The nanobody covers a patch of the bacterial sulfurtransferase TusE where aromatic rings lie beside a run of acidic residues, and where a helix ends in a loop that offers backbone groups for hydrogen bonding. All structures described here are modeled, and the effects of mutations on binding are estimates that no experiment has checked.

Target sequence: MDTGAGQDGATPQLGRHLRLLAGKEIAFDSEDFFWEFDDWSEAAVRELAKEAGLETMTEDHWKVIHFLRDFYAYNGRAPLNNKLKKGTGLSLLELEGLFPGGLKFGARRLAGLPNPKSCG

Starting nanobody sequence: QGQLVESGGGLVQPGGSLRLSCADAGSDFSLYWMAWYRQAPGKERELVARILKSGLAVYADFVKGRFTISRDNAKSTLYLQMNSLKPEDTAMYYCARMNPRIDDDPEYWGQGTRVTVSA

Folding the sequences together gives this model.
Amino acid sequence: MDTGAGQDGATPQLGRHLRLLAGKEIAFDSEDFFWEFDDWSEAAVRELAKEAGLETMTEDHWKVIHFLRDFYAYNGRAPLNNKLKKGTGLSLLELEGLFPGGLKFGARRLAGLPNPKSCG
Amino acid sequence: QGQLVESGGGLVQPGGSLRLSCADAGSDFSLYWMAWYRQAPGKERELVARILKSGLAVYADFVKGRFTISRDNAKSTLYLQMNSLKPEDTAMYYCARMNPRIDDDPEYWGQGTRVTVSA
């Protein structure tokens, strides 16, 4: 189901596109962030991670990803860096090094949080 | 354009129960995350519970299994079943609706319903 905010009536879904991941069509924005938080799955993320050069998702990768998802579901916004460090027990250097693309294009994108500059 | 109307608040003794309802007169209720927040006098609003589009629920730690959030998309209505109420639960309870695609505060809020828990 296409659930984009611009789907009301004839409004076009600018920048929205579908990708086949783990056997499902999933919507993404133009920078390949998940269009819908709720469409996320670990299976889809494993495929996305491989595309980004992360061939194996370690326990630390999943800890960061699930912290981000739990925080966003609870707060309706992403954690600031201090909260992320405290919640995961990892330094900023460790966090940035875990993900190709760093915290935004790596961790946040793989966690399925919305693009921070996605205003449309 | 969104209109949220809470009901079901009232005066109850400790250990009692209440069921709050929130009717959404706006369109597309099923596309949004819904939440209950509360605010005691002199305190900041705090999350009580949130329910995602998928039906997954998230609860504040202080809830400790006493409250259950649910939604009925056919009736565009959000619920909060509150059991084992404590004096600390005394607050105005607000319904809120959030666009999950935007990393921001809730889109809009209801006017609230008062819950008072006292002996």

Residues are numbered sequentially along each chain, without an antibody numbering scheme. The patch consists mainly of two stretches of TusE, Trp35 to Asp39 and Tyr72 to Ala78, together with Arg108. The nanobody meets it with its three binding loops, CDR1, CDR2 and CDR3, and with part of its framework. Each variant carries a nanobody mutation and is compared with the parent sequence, meaning the best design up to that point.

The first variant, p.Met98Ile, alters a CDR3 methionine that rests against target Tyr72 and Gly76. Predicted binding is greatly reduced, and no reliable complex emerges. Both residues are hydrophobic, but isoleucine branches next to the backbone and may not fit where the slender, flexible methionine does.

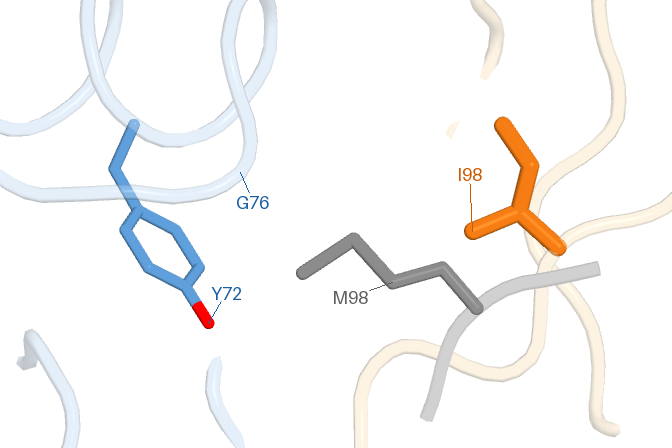
The p.Met98Ile site is shown with the old side chain in gray, the new one in orange, and target Tyr72 and Gly76 in blue. Each close-up shows one of several predicted models, with close polar atoms joined by dashes; the text follows the consensus of the predictions, so the two can differ.

In CDR2, p.Arg50Leu replaces an arginine that hydrogen bonds to the backbone of target Ala73 and Tyr74. This variant is predicted to bind far worse, and its placement is uncertain. Carbonyl groups at a helix end are natural partners for arginine, so the likely problem is that a leucine side chain has no hydrogen bond to offer them.

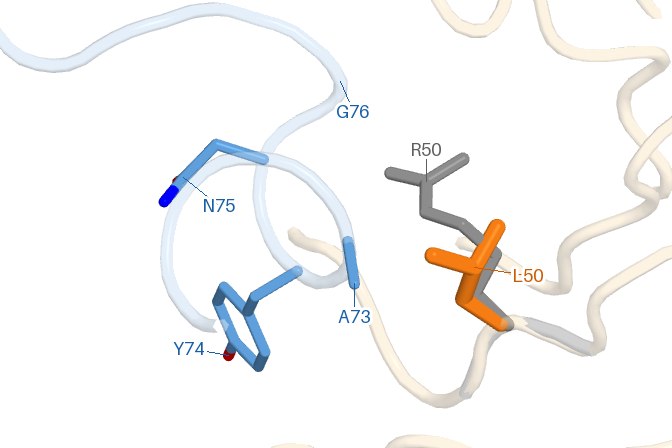
The p.Arg50Leu variant is laid onto the parent's pose beside target Ala73 to Gly76.

The mutation p.Trp33Asn changes a CDR1 tryptophan that lies against target Phe37, Tyr72 and Ala73 and hydrogen bonds to Asp38. The result is a large predicted loss, with no well-defined binding mode. Asparagine can still donate a hydrogen bond, but is probably too small to bridge the two stretches of the patch.

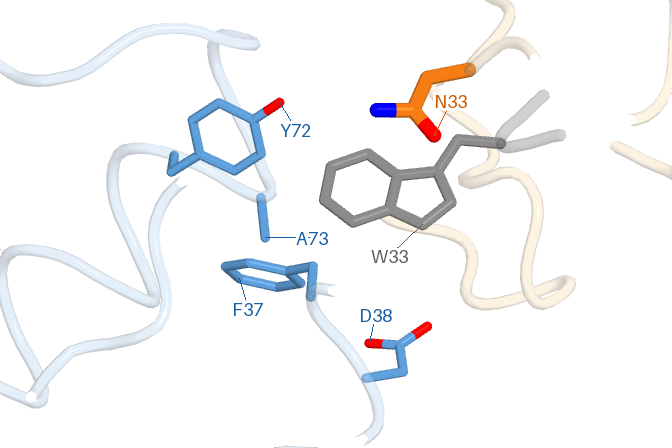
Target Phe37, Asp38, Tyr72 and Ala73 are drawn around p.Trp33Asn.

With p.Leu52Trp, a double ring replaces the CDR2 leucine that touches target Phe37. The variant scores far below the parent sequence and cannot be placed with confidence. The space beside Phe37 may be too tight for tryptophan.

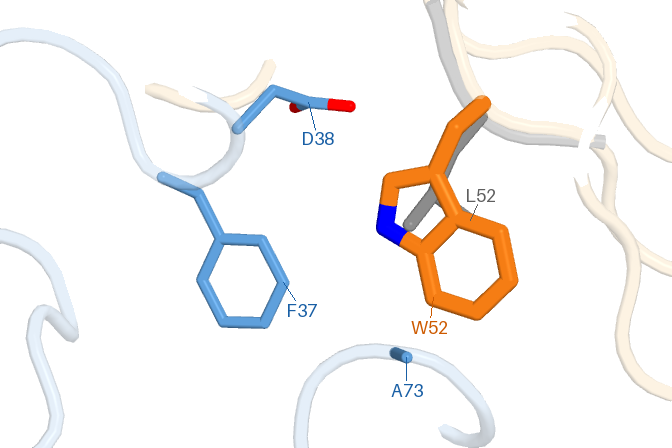
The p.Leu52Trp variant is superimposed on the parent's pose, with target Phe37, Asp38 and Ala73.

Next, p.Asp103Ile exchanges a CDR3 aspartate that contacts target Tyr72 and Arg77, hydrogen bonds to the Ala78 backbone and forms a salt bridge with Arg108. Predicted binding is reduced, and the modeled arrangement becomes unreliable. A nonpolar side chain can supply neither polar interaction, which plausibly accounts for the loss.

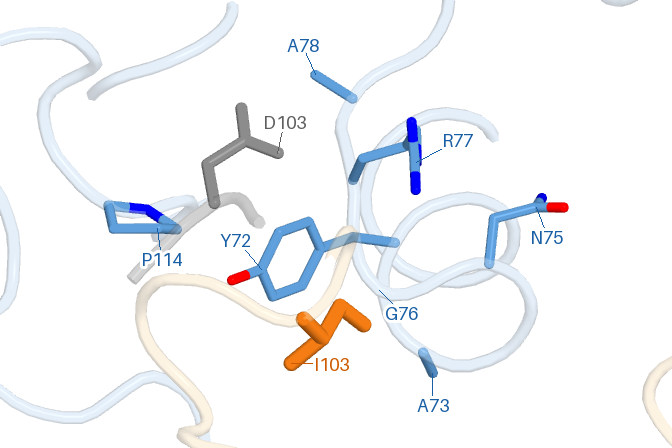
The p.Asp103Ile variant is laid onto the parent's pose among target residues including Tyr72, Arg77 and Ala78.

Also in CDR3, p.Arg101Tyr replaces an arginine that lies along target Trp35 and hydrogen bonds to its backbone. A large predicted loss follows, leaving no dependable picture of the contacts. Tyrosine can stack against tryptophan, but its rigid ring may be unable to do so while also reaching the backbone.

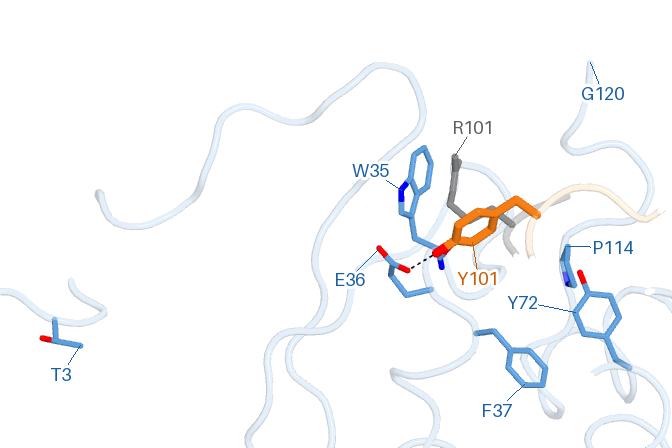
The p.Arg101Tyr site appears with target residues including Trp35, Glu36, Phe37 and Tyr72.

The neighboring mutation p.Ile102Phe affects a residue that hydrogen bonds to target Tyr72 through its own backbone. Predicted binding is essentially unchanged, and the parent sequence is kept. Phenylalanine makes the same bond, which suggests that a contact made by the main chain leaves some freedom in the side chain.

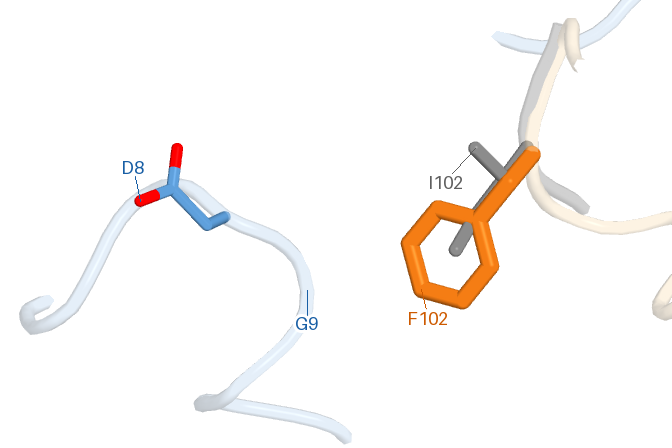
The p.Ile102Phe site is drawn with target Asp8 and Gly9.

Back in CDR1, p.Trp33Met puts a flexible hydrophobic chain in place of the ring that contacts target Phe37, Asp38, Tyr72 and Ala73. It is predicted to bind much worse, without a trustworthy pose. Since neither asparagine nor methionine substitutes, the site seems to need tryptophan's combination of a broad flat face and a hydrogen bond donor.

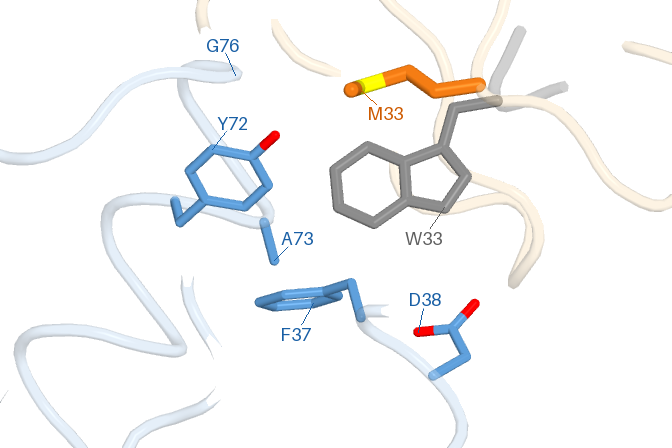
Target Phe37, Asp38, Tyr72, Ala73 and Gly76 are shown around p.Trp33Met.

The variant p.Ser54Trp enlarges a CDR2 serine whose backbone hydrogen bonds to target Asp38. Predicted binding is sharply reduced, and the nanobody's position is left unresolved. The fused rings may be hard to accommodate here without disturbing the loop.

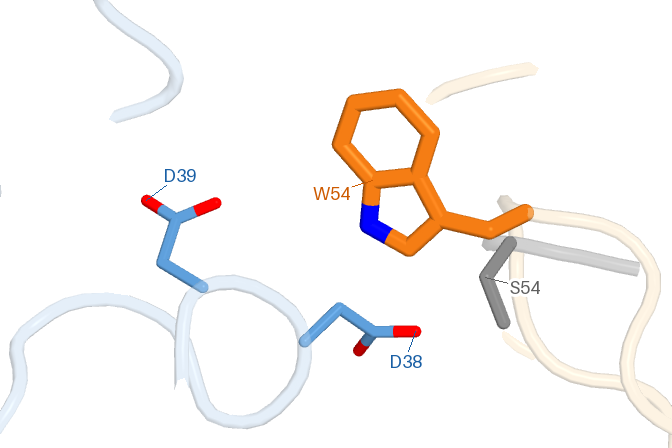
The p.Ser54Trp variant is overlaid on the parent's pose near target Asp38 and Asp39.

In p.Asp28Gly, the side chain is removed from a CDR1 residue that has no consistent contact with TusE. The variant scores about level with the parent sequence and is not adopted. Glycine makes no lasting contact either, so the charge here probably matters little to the interface.

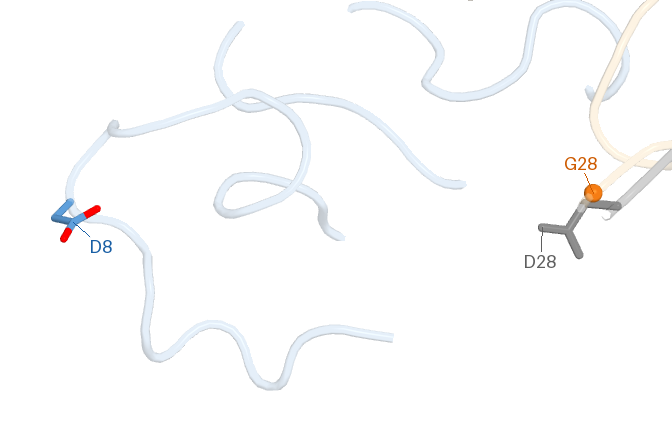
The p.Asp28Gly site is shown with target Asp8.

The mutation p.Leu52Phe places a single aromatic ring where the CDR2 leucine meets target Phe37. The predicted loss is large, and no convincing complex forms. Taken with the tryptophan variant, this suggests that position 52 suits a compact aliphatic group. An aromatic residue on the target does not always call for an aromatic partner.

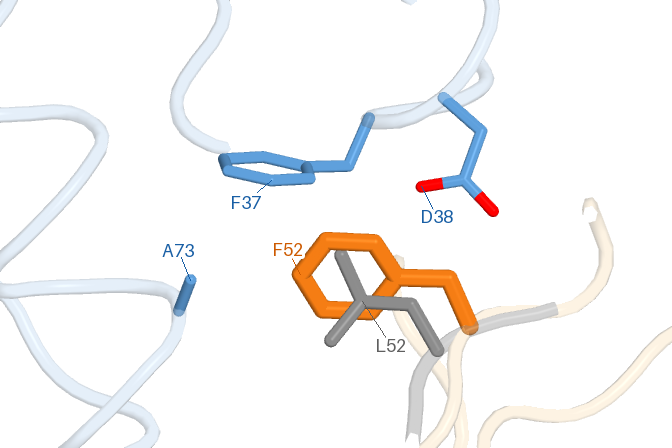
Target Phe37, Asp38 and Ala73 are drawn beside p.Leu52Phe.

With p.Ser54Tyr, a phenol ring is added at the CDR2 position whose backbone bonds to target Asp38. Predicted binding is improved, and this variant becomes the parent sequence. In place of the backbone bond, Tyr54 leans on Asp38 and hydrogen bonds to target Asp39. Nanobody Lys53 also settles against Asp38, while Met98 loses its contact with target Tyr72. Tyrosine is narrower than tryptophan and ends in a hydroxyl, which may let it fit and reach an acidic partner too distant for serine.

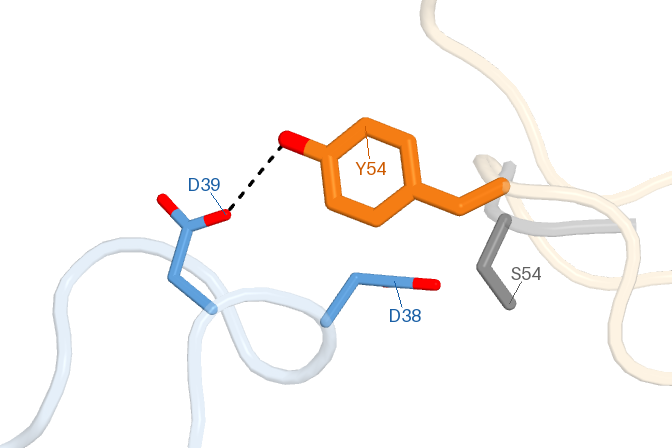
The p.Ser54Tyr site appears with target Asp38 and Asp39.

Further along CDR2, p.Leu56Ser swaps a leucine that makes no persistent contact with the target. The variant scores above the parent sequence and is carried forward. Ser56 does not engage TusE either, although a hydrogen bond appears between the backbones of nanobody Asp104 and target Gly76. Any benefit is presumably indirect, as the local contacts do not explain it.

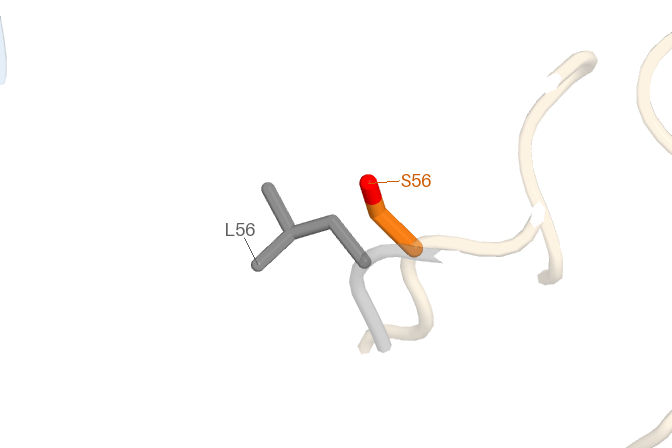
The p.Leu56Ser site has no target residue near enough to be drawn.

In CDR3, p.Asp104Pro changes the residue that now shares that backbone bond with target Gly76. It is predicted to bind worse and is set aside. Pro104 still touches Gly76, but nanobody Met98 no longer does, and Ile102 and Asp103 lose their contacts with target Tyr72. Proline lacks an amide hydrogen and restricts the backbone, so it probably both breaks the bond and reshapes the loop.

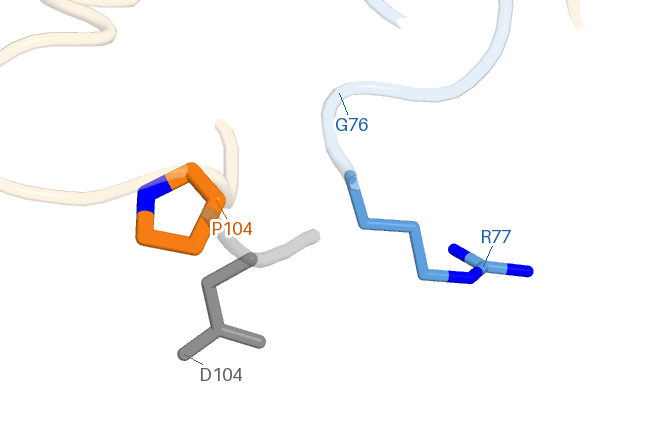
Target Gly76 and Arg77 are shown next to p.Asp104Pro.

The variant p.Lys53Ser shortens a CDR2 lysine that forms a salt bridge with target Glu36 and rests on Asp38. It scores far below the parent sequence. The nanobody shifts on the target, with the Ser53 backbone bonding to target Asp70. Nanobody Trp33 loses its hold on Asp38, and Arg101 its bond to the backbone of target Trp35. The positive charge likely helps align the nanobody on the acidic stretch.

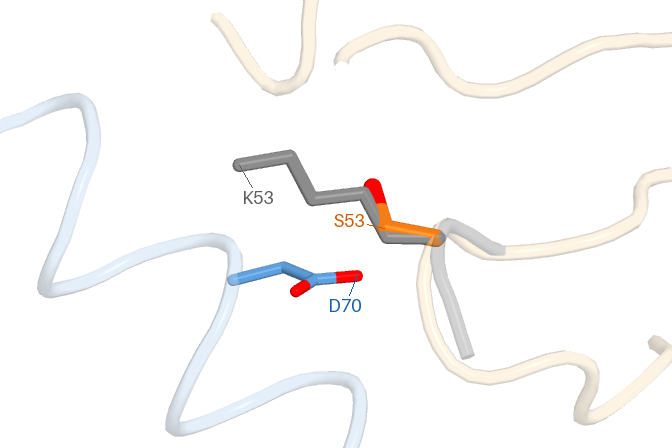
For p.Lys53Ser, the parent nanobody is laid onto the variant's pose beside target Asp70.

The mutation p.Pro106Leu replaces a CDR3 proline with no stable contact to TusE. It brings a predicted gain and joins the parent sequence. Leu106 has no regular target partner either, and the salt bridge between nanobody Asp105 and target Arg77 disappears. These contacts do not account for the gain, though releasing proline's constraint might let the loop sit more comfortably.

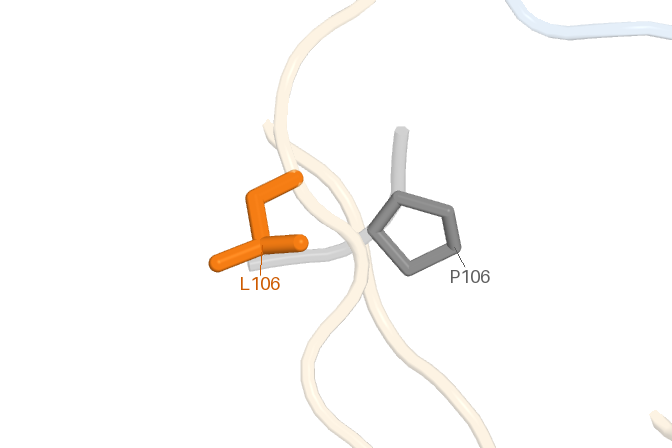
The p.Pro106Leu site is shown with no target residue in drawing range.

With p.Lys53Glu, the charge is reversed at the CDR2 lysine that pairs with target Glu36, lies against Asp38 and bonds to it through the backbone. Predicted binding is greatly reduced, no clear pose remains, and lysine is retained. Glutamate is probably repelled by the acidic stretch, and the serine result suggests that losing the lysine is costly even without repulsion.

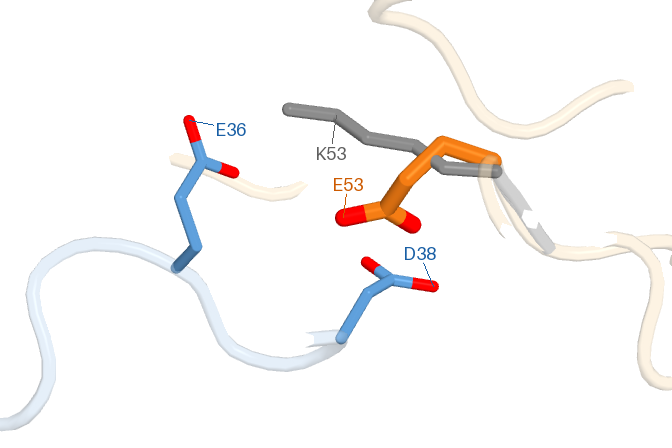
The p.Lys53Glu variant is superimposed on the parent's pose, with target Glu36 and Asp38.

The best design overall is p.Ser54Tyr/p.Leu56Ser/p.Pro106Leu. It is predicted to bind far better than the starting nanobody, and its interface is modeled with confidence.

Final nanobody sequence: QGQLVESGGGLVQPGGSLRLSCADAGSDFSLYWMAWYRQAPGKERELVARILKYGSAVYADFVKGRFTISRDNAKSTLYLQMNSLKPEDTAMYYCARMNPRIDDDLEYWGQGTRVTVSA

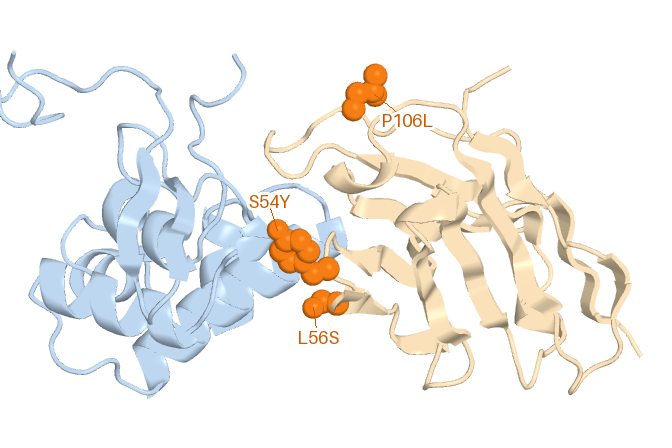
The final complex shows TusE in pale blue and the nanobody in pale orange, with the side chains of Tyr54, Ser56 and Leu106 as orange spheres.

For this surface of TusE, the predictions favor a binder with tryptophan at position 33, spanning target Phe37 and Tyr72 while bonding to Asp38. Around it they favor closely fitted hydrophobic side chains, a compact leucine at 52 and an unbranched methionine at 98. The acidic stretch is best met by a positive Lys53 for target Glu36 and by Tyr54 for Asp38 and Asp39. Arginines at 50 and 101 supply hydrogen bonds to the target's backbone, an acidic Asp103 pairs with target Arg108, and position 104 does best with a backbone free to bond to target Gly76. Away from direct contact, serine at 56 and leucine at 106 are preferred for reasons that remain unclear, while glycine at 28 and phenylalanine at 102 make little difference.

The predictions argue against shrinking Trp33, placing isoleucine at 98, or introducing aromatic rings at 52, tryptophan at 54 or proline at 104. They also disfavor giving up the charged side chains at 50, 53, 101 and 103, or setting a negative charge at 53 opposite the target's acidic residues.